Side-chain swaps in a minibinder against a rosid glutaredoxin domain-containing protein

The target is a glutaredoxin domain-containing protein from rosids: MEKISNLLEDKPVVIFSRSSCCMSHTIKSLISGYGANPTVYELDEMSNGPEIERALVELGCKPTVPAVFIGQQLIGGANQLMSLQVRNQLASLLRRAGAIWI

The starting minibinder is: SLSAKEQFALVVRIMKDSRRRLKGLPKDASPKEILRALREAAVKNGAHRLSRRTRKLIKMIGKAMKSKKMALDQAKSFIKDAEEEFSKMSN

Predicted structure:
């Protein structure tokens, strides 16, 4: 958990992903479209990737990636973000986290 | 323009129609056939009425499934999971 917290520090939006993940680009594009600048960690490119993956499993991520944090809060994956987008709640969440200004 | 509740209902209708169309495909349906079924469900249910970002999101999801050559059973499972997620947040 502390290692996840360090990776989230001072980052309004964090996406944990793998380079093979089919929905990661979709999620990044959705969030970037609001003017946010998501920080993406590609776990298959990090030496401590397996350790981070285990921490994500302990947090209840299913699947473990993509896993999106906004304002240091676990939001979930593609389906959870899609639900927020359709309910018109994603912009306000990003704004409260300091990820966007408007 | 549609309210958030109306857009939510429209997306739920698209997902249900998408599952119906996928159930009608043979088990070895190609990624192109799967994408076509999803696109037809969106068009039939009036996806053009959704916000621009929501329309783009729906298109990107379908293209991601095709580019990763998602099998029919995986596509059905993804849409089923999406319907369940939307049911939890309908309030």
């Amino acid at each position: 958990m502390e290692k996840i917290s360090n990776l989230l520090e001072d980052k309004p939006v964090v996406i944990f992903s793998r380079s093979s993940c089919c929905m990661s680009h979709t999620i990044k594009s959705l969030i970037s479209g609001y003017g946010a600048n998501p920080t993406v960690y590609e776990l298959d490119e990090m030496s401590n990737g397996p350790e981070i993956e285990r921490a994500l499993v302990e947090l209840g991520c299913k699947p473990t990636v993509p896993a999106v944090f906004i304002g240091q809060q676990l939001i979930g994956g593609a389906n959870q973000l899609m639900s927020l987008q359709v309910r018109n709640q994603l912009a306000s969440l990003l704004r409260r986290a300091g990820a966007i200004w408007i | 323009s549609l309210s958030a509740k109306e857009q939510f209902a429209l997306v739920v209708r698209i997902m249900k129609d998408s599952r119906r169309r996928l159930k009608g495909l043979p088990k070895d349906a190609s990624p192109k056939e799967i994408l076509r079924a999803l696109r037809e469900a969106a068009v039939k249910n009036g996806a053009h009425r959704l916000s621009r970002r929501t329309r783009k999101l729906i298109k990107m999801i379908g293209k991601a499934m095709k580019s990763k050559k998602m099998a029919l059973d995986q596509a059905k499972s993804f849409i089923k999971d999406a319907e369940e997620e939307f049911s939890k947040m309908s309030n």

Nothing here is measured in a laboratory; all structures and effects on binding are computed predictions.

What happens to affinity for the target when A64L/A82L is introduced into the binder? Predicted affinity falls sharply. Binder Ala64 only grazes target Cys22, Met23 and Thr26, as Ala82 does target Asn79 and Met82. With leucine at both positions, no reliable bound arrangement emerges. The larger side chains may crowd the interface, though neither swap can be blamed alone.

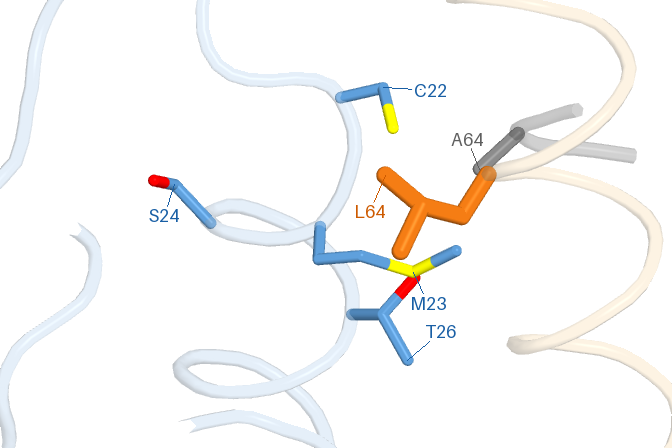
A64L beside target Cys22, Met23 and Thr26, with the old side chain in gray, the new in orange and target residues in blue. Dashes in these pictures mark polar contacts in a single prediction; the description keeps to bonds found in a majority of the models.

Could V11N/K68F/F86S weaken the interaction with the target? Yes, it is predicted to weaken it greatly. In the starting binder, Val11 rests on target Val86, Lys68 on target Cys22, and Phe86 on target Met82, Ser83 and Val86. The variant cannot be placed with confidence, perhaps because two hydrophobic contacts become polar.

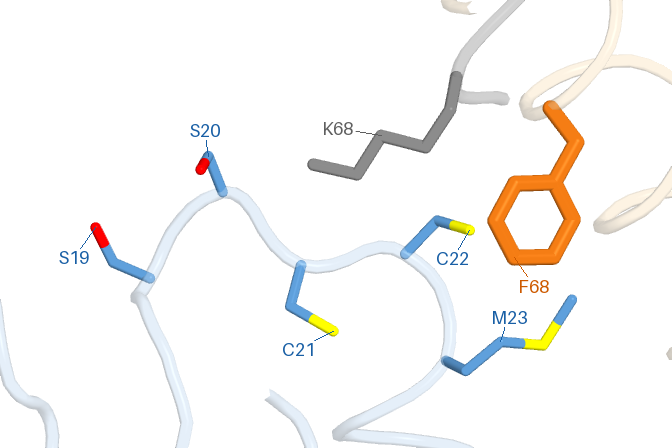
K68F beside the target stretch from Ser19 to Met23.

How would you characterise the impact of R53K/D81A on the bound state? The modelled bound state is stabilised, and this becomes the best design so far. Binder Arg53 hydrogen-bonds to the backbone of target Gly33 and lies against Tyr34. In a shifted pose, Lys53 instead meets target Gln85 and Asn88, with a backbone hydrogen bond to the former. Binder position 81 trades a faint touch on target Asn79 for one on Met23, while binder Gln7 and Thr54 replace Val11 against target Val86. Either swap could drive the gain.

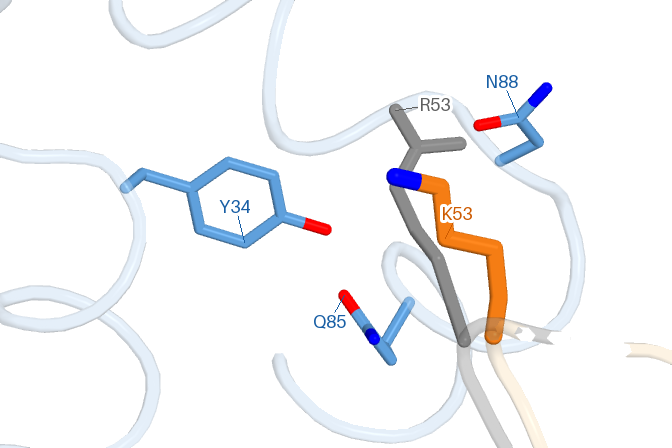
R53K with target Tyr34, Gln85 and Asn88.

What happens to affinity when M15F is introduced? Computed affinity falls steeply. Binder Met15, on helix 1, has no lasting target contact, whereas Phe15 reaches target Met82. The pose shifts, however, separating binder Lys53 from target Gln85 and binder Gln7 from target Val86. In this background, the ring seems to cost more than its new contact repays.

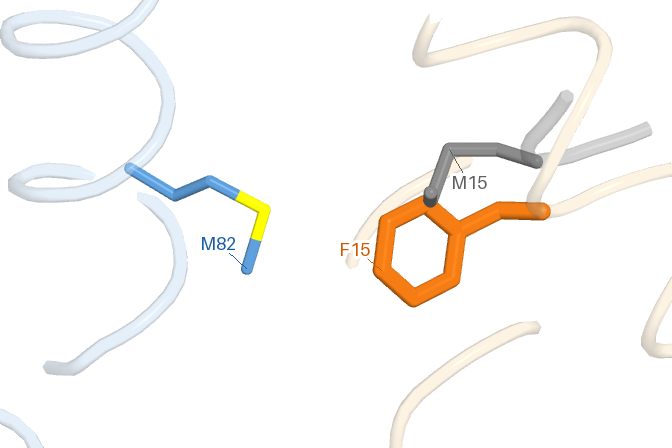
M15F with target Met82.

Could K53A/T54R/E85W weaken the interaction? Yes, a severe weakening is expected, with no dependable pose. The swaps replace binder Lys53 at target Gln85 and Asn88, binder Thr54 at target Val86, and binder Glu85, which hydrogen-bonds to the backbone of target Asn79. Shortening one contacting side chain while enlarging two others plausibly spoils the fit.

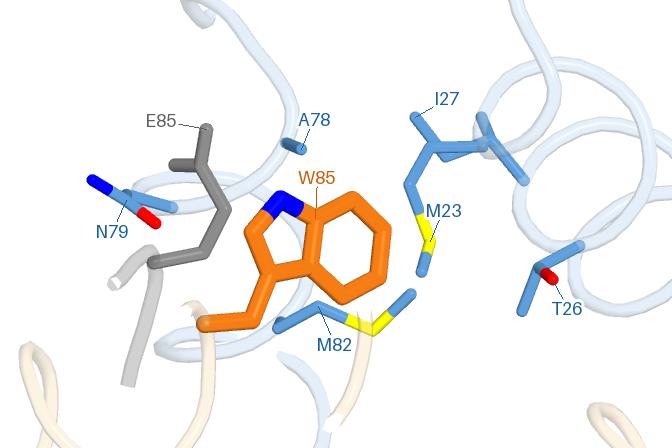
E85W among target Met23, Thr26, Ala78, Asn79 and Met82.

How would you characterise the impact of M15F/F86L on the bound state? It is strongly destabilised in the prediction. Binder Phe86 leans on target Met82, but neither Leu86 nor Phe15 keeps a steady hold on the target. The binder shifts, gaining contacts with target Cys22, Met23 and Thr26 that apparently do not compensate for those lost at Gln85 and Val86.

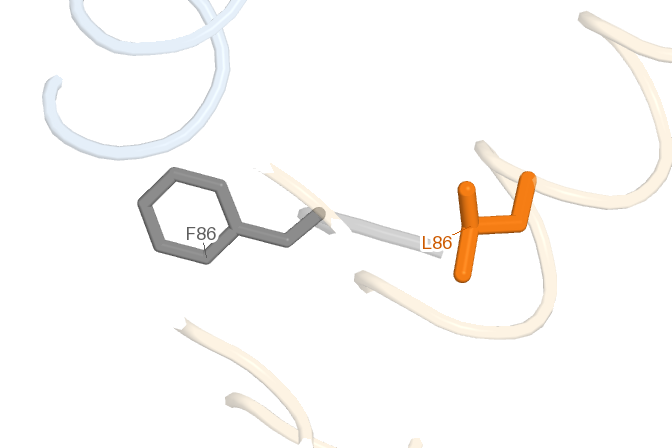
F86L, with no target residue near enough to draw.

What happens to affinity with Q7K/K53R? Predicted affinity drops a long way. Binder Gln7 sits against target Val86, which Lys7 only brushes. Binder Arg53 returns to target Gly33 and Tyr34, giving up the lysine's contacts with Gln85 and Asn88. A looser grip around target Val86 may account for the loss.

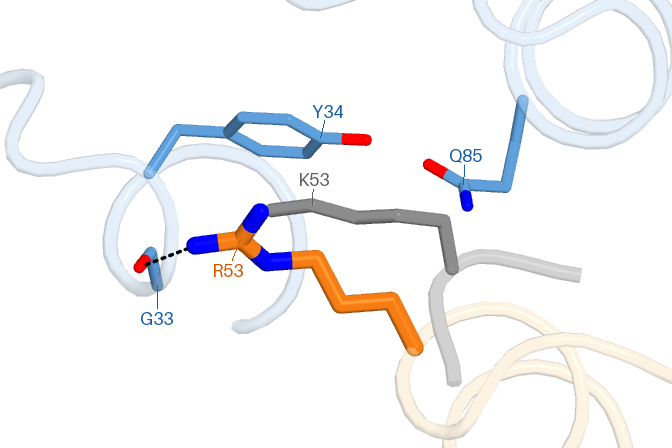
K53R with target Gly33, Tyr34 and Gln85.

Could F8L/K56E/K88I weaken the interaction? Yes, it is predicted to weaken it. Binder Glu56 gains a hydrogen bond to target Gln85, which Lys56 hardly reaches, but packing thins elsewhere. Binder Leu8 keeps target Val86 and loses Ser83, binder Ile88 only skims target Asn79 where Lys88 lay against it, and binder Gln7 leaves target Val86. These losses seem to outweigh the new bond.

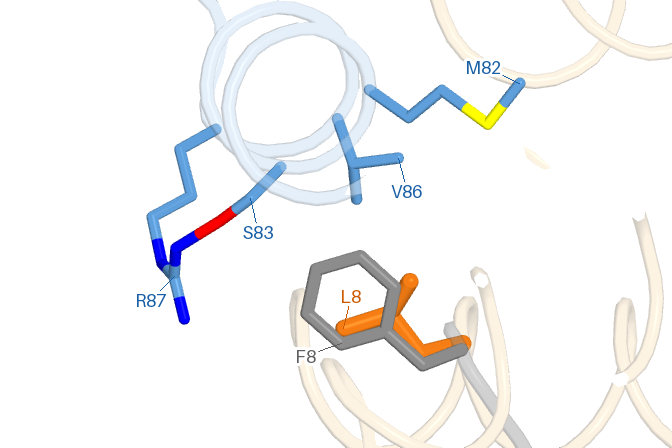
F8L with target Met82, Ser83, Val86 and Arg87.

How would you characterise the impact of M15F/A37V/A81D on the bound state? The computed bound state is stabilised, and all three swaps carry forward. Where binder Ala81 grazes target Met23, the restored Asp81 hydrogen-bonds to target Asn79 and Gln80, whose amides suit a carboxylate. The pose shifts, returning binder Val11 to target Val86 and moving binder Lys53 from target Gln85 to the Gly33 backbone. Neither Phe15 nor Val37 of the binder steadily touches the target. Since the starting binder also has Asp81, and M15F alone is harmful, the benefit probably depends on the combination.

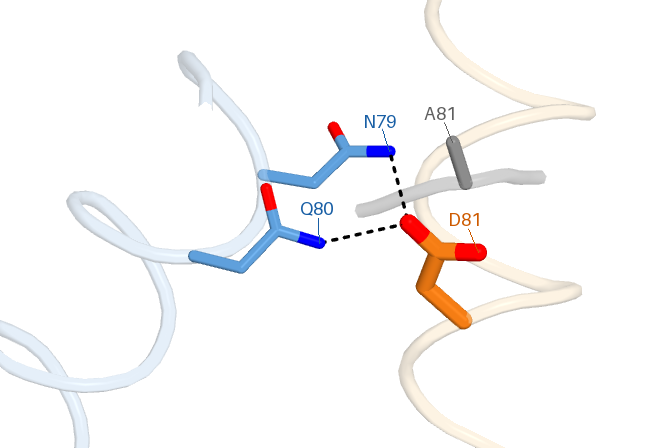
A81D with target Asn79 and Gln80.

What happens to affinity when F8L is introduced by itself? Predicted affinity rises, giving a new best design so far. Binder Phe8 covers target Val86 and Arg87, and Leu8 adds target Ser83. Binder Phe15 now meets target Met82, while binder Thr54 contacts target Val86 and hydrogen-bonds to the Gln85 backbone, although binder Gln7 loses a hydrogen bond. The smaller leucine may let the helices seat more closely. Its earlier showing could reflect the accompanying swaps or the different pose.

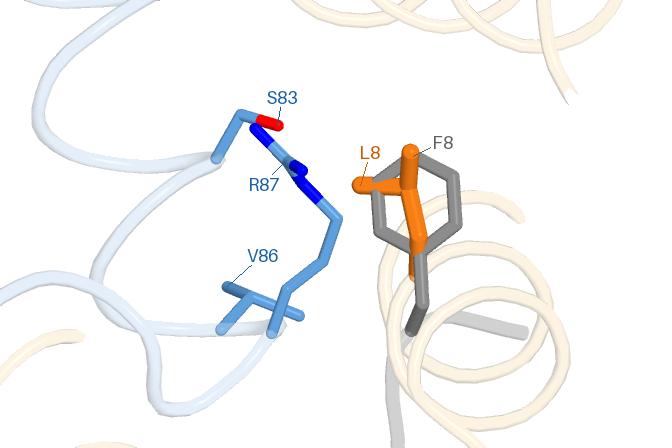
F8L with target Ser83, Val86 and Arg87.

Could F15V/S51V/D81G weaken the interaction? Yes, the modelled loss is large. Binder Val15 falls short of target Met82, binder Val51 lacks the serine's hydrogen bond to target Asn88, and binder Gly81 has no side chain to offer target Asn79 and Gln80. Glycine may also loosen helix 4. Each swap removes a contact, so their shares cannot be separated.

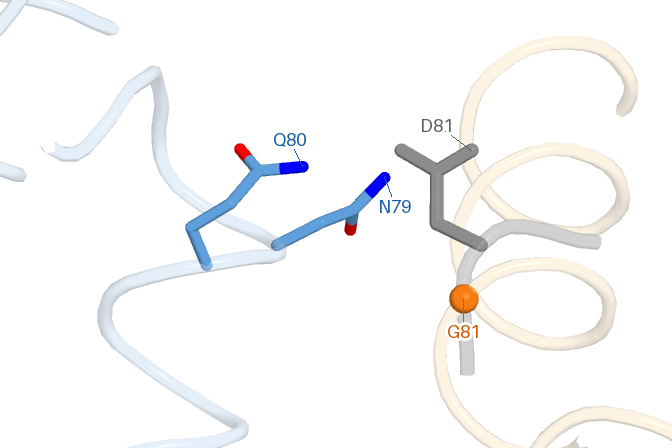
D81G with target Asn79 and Gln80.

How would you characterise the impact of R39K on the bound state? It is predicted to be essentially unaltered, and the swap is not kept. At this position on binder helix 2, neither arginine nor lysine steadily contacts the target, and the positive charge is preserved.

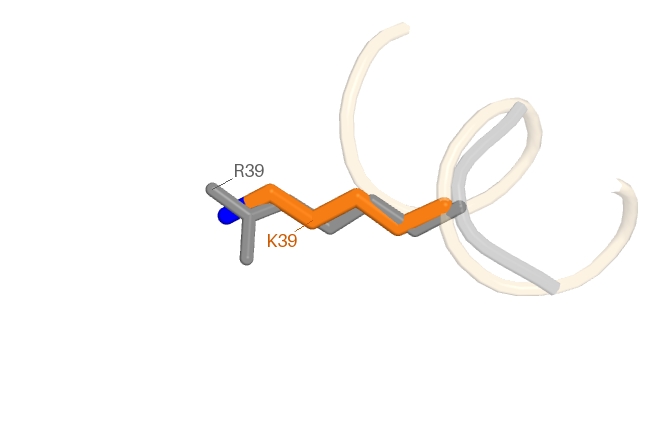
R39K, with no target residue close enough to show.

What happens to affinity when A64L/Q74N/F78V is introduced? It is expected to fall substantially. Binder Ala64 fits against target Cys22, whereas Leu64 meets target Met23 and Pro66 in a shifted pose. The shorter binder Asn74 keeps the hydrogen bond to target Asn79 but loses Met23, and binder Val78 keeps target Met82 but loses Asn79. Both variants containing A64L fare badly, which suggests limited room there without proving it.

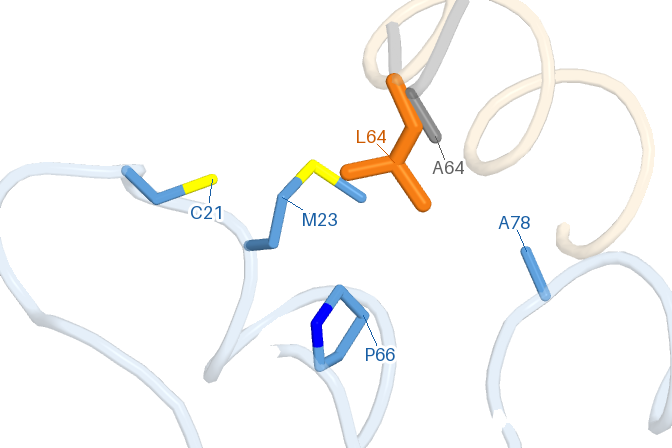
A64L with target Cys21, Met23, Pro66 and Ala78.

Could A4S/I61L/K66F weaken the interaction? Yes, predicted binding is much weaker, and no trustworthy pose remains. Beforehand, binder Ala4 touches target Arg87, binder Ile61 lies on target Met82, and binder Lys66 has no steady target partner. Leucine's different branching might fit the methionine poorly, but the contacts do not identify a cause.

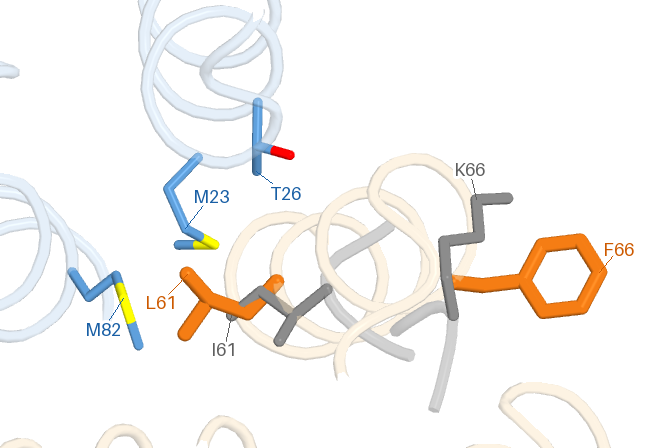
I61L and K66F with target Met23, Thr26 and Met82.

How would you characterise the impact of R19K/L35E/F86L on the bound state? The modelled complex is stabilised, and the three swaps are kept. None of these positions steadily contacts the target before or after, so F86L removes no contact in this background. Binder Lys66 gains one with target Cys22, but the contacts otherwise leave the improvement unexplained.

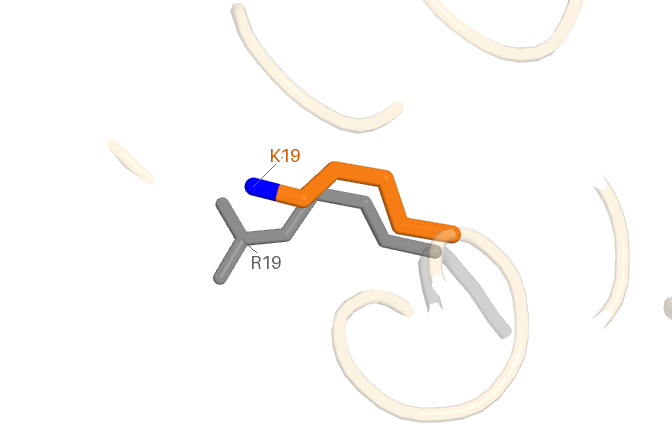
R19K, with no target residue within drawing range.

What happens to affinity when V11D/F78H/D81H is introduced? Computed affinity falls heavily, and the binder adopts a different pose. Binder Asp11 loses the valine's contact with target Val86, a poor partner for a charge. Binder position 78 leaves target Asn79 and Met82 to hydrogen-bond with Thr26, while position 81 leaves target Asn79 and Gln80 for Ser20, Cys22 and His25. The new contacts appear to be poor substitutes.

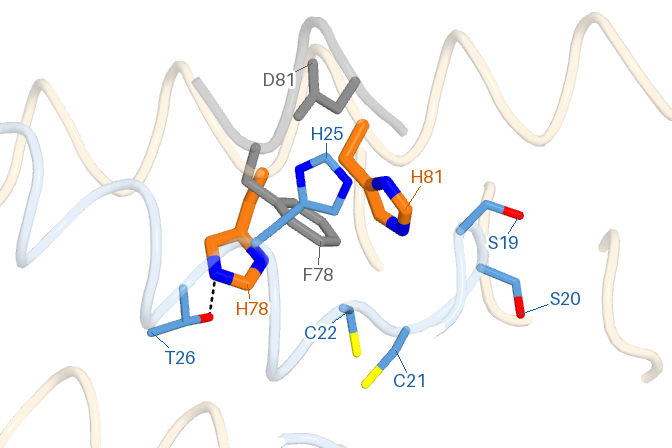
D81H and F78H with target Ser20, Cys22, His25 and Thr26.

The best design overall carries F8L/M15F/R19K/L35E/A37V/R53K/F86L and is predicted to bind far better than the start: SLSAKEQLALVVRIFKDSKRRLKGLPKDASPKEIERVLREAAVKNGAHRLSRKTRKLIKMIGKAMKSKKMALDQAKSFIKDAEEELSKMSN

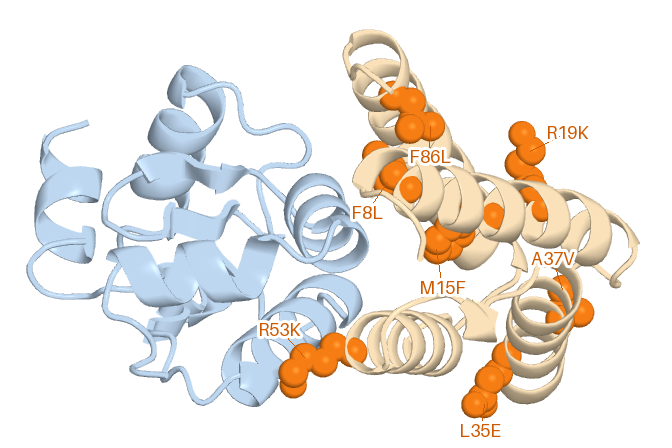
The final complex, with the target in pale blue, the binder in pale orange and side chains that differ from the start as orange spheres.

What does this target want from a binder? The predictions favor hydrophobic cover for target Met82, supplied by binder Phe15, Leu57, Ile61 and Phe78, and for target Val86, supplied by binder Leu8, Val11 and Thr54. Binder Leu57 and Met60 extend that cover to target Leu30.

Around this core, they favor polar partners: binder Gln74, Ser77 and Asp81 for target Asn79, with the aspartate also bonding to target Gln80; binder Thr54 for target Gln85; and binder Gln7 and Ser51 for target Asn88. Binder Lys53 hydrogen-bonds to the target Gly33 backbone, and binder Glu85 forms a salt bridge with target Arg87.

The predictions disfavor variants with added bulk at binder position 64, a polar side chain at 11, or replacements for Phe78, though all this evidence comes from combined swaps. F8L, M15F and F86L each appear in both gains and losses, so they are best judged together with their neighbours and the pose.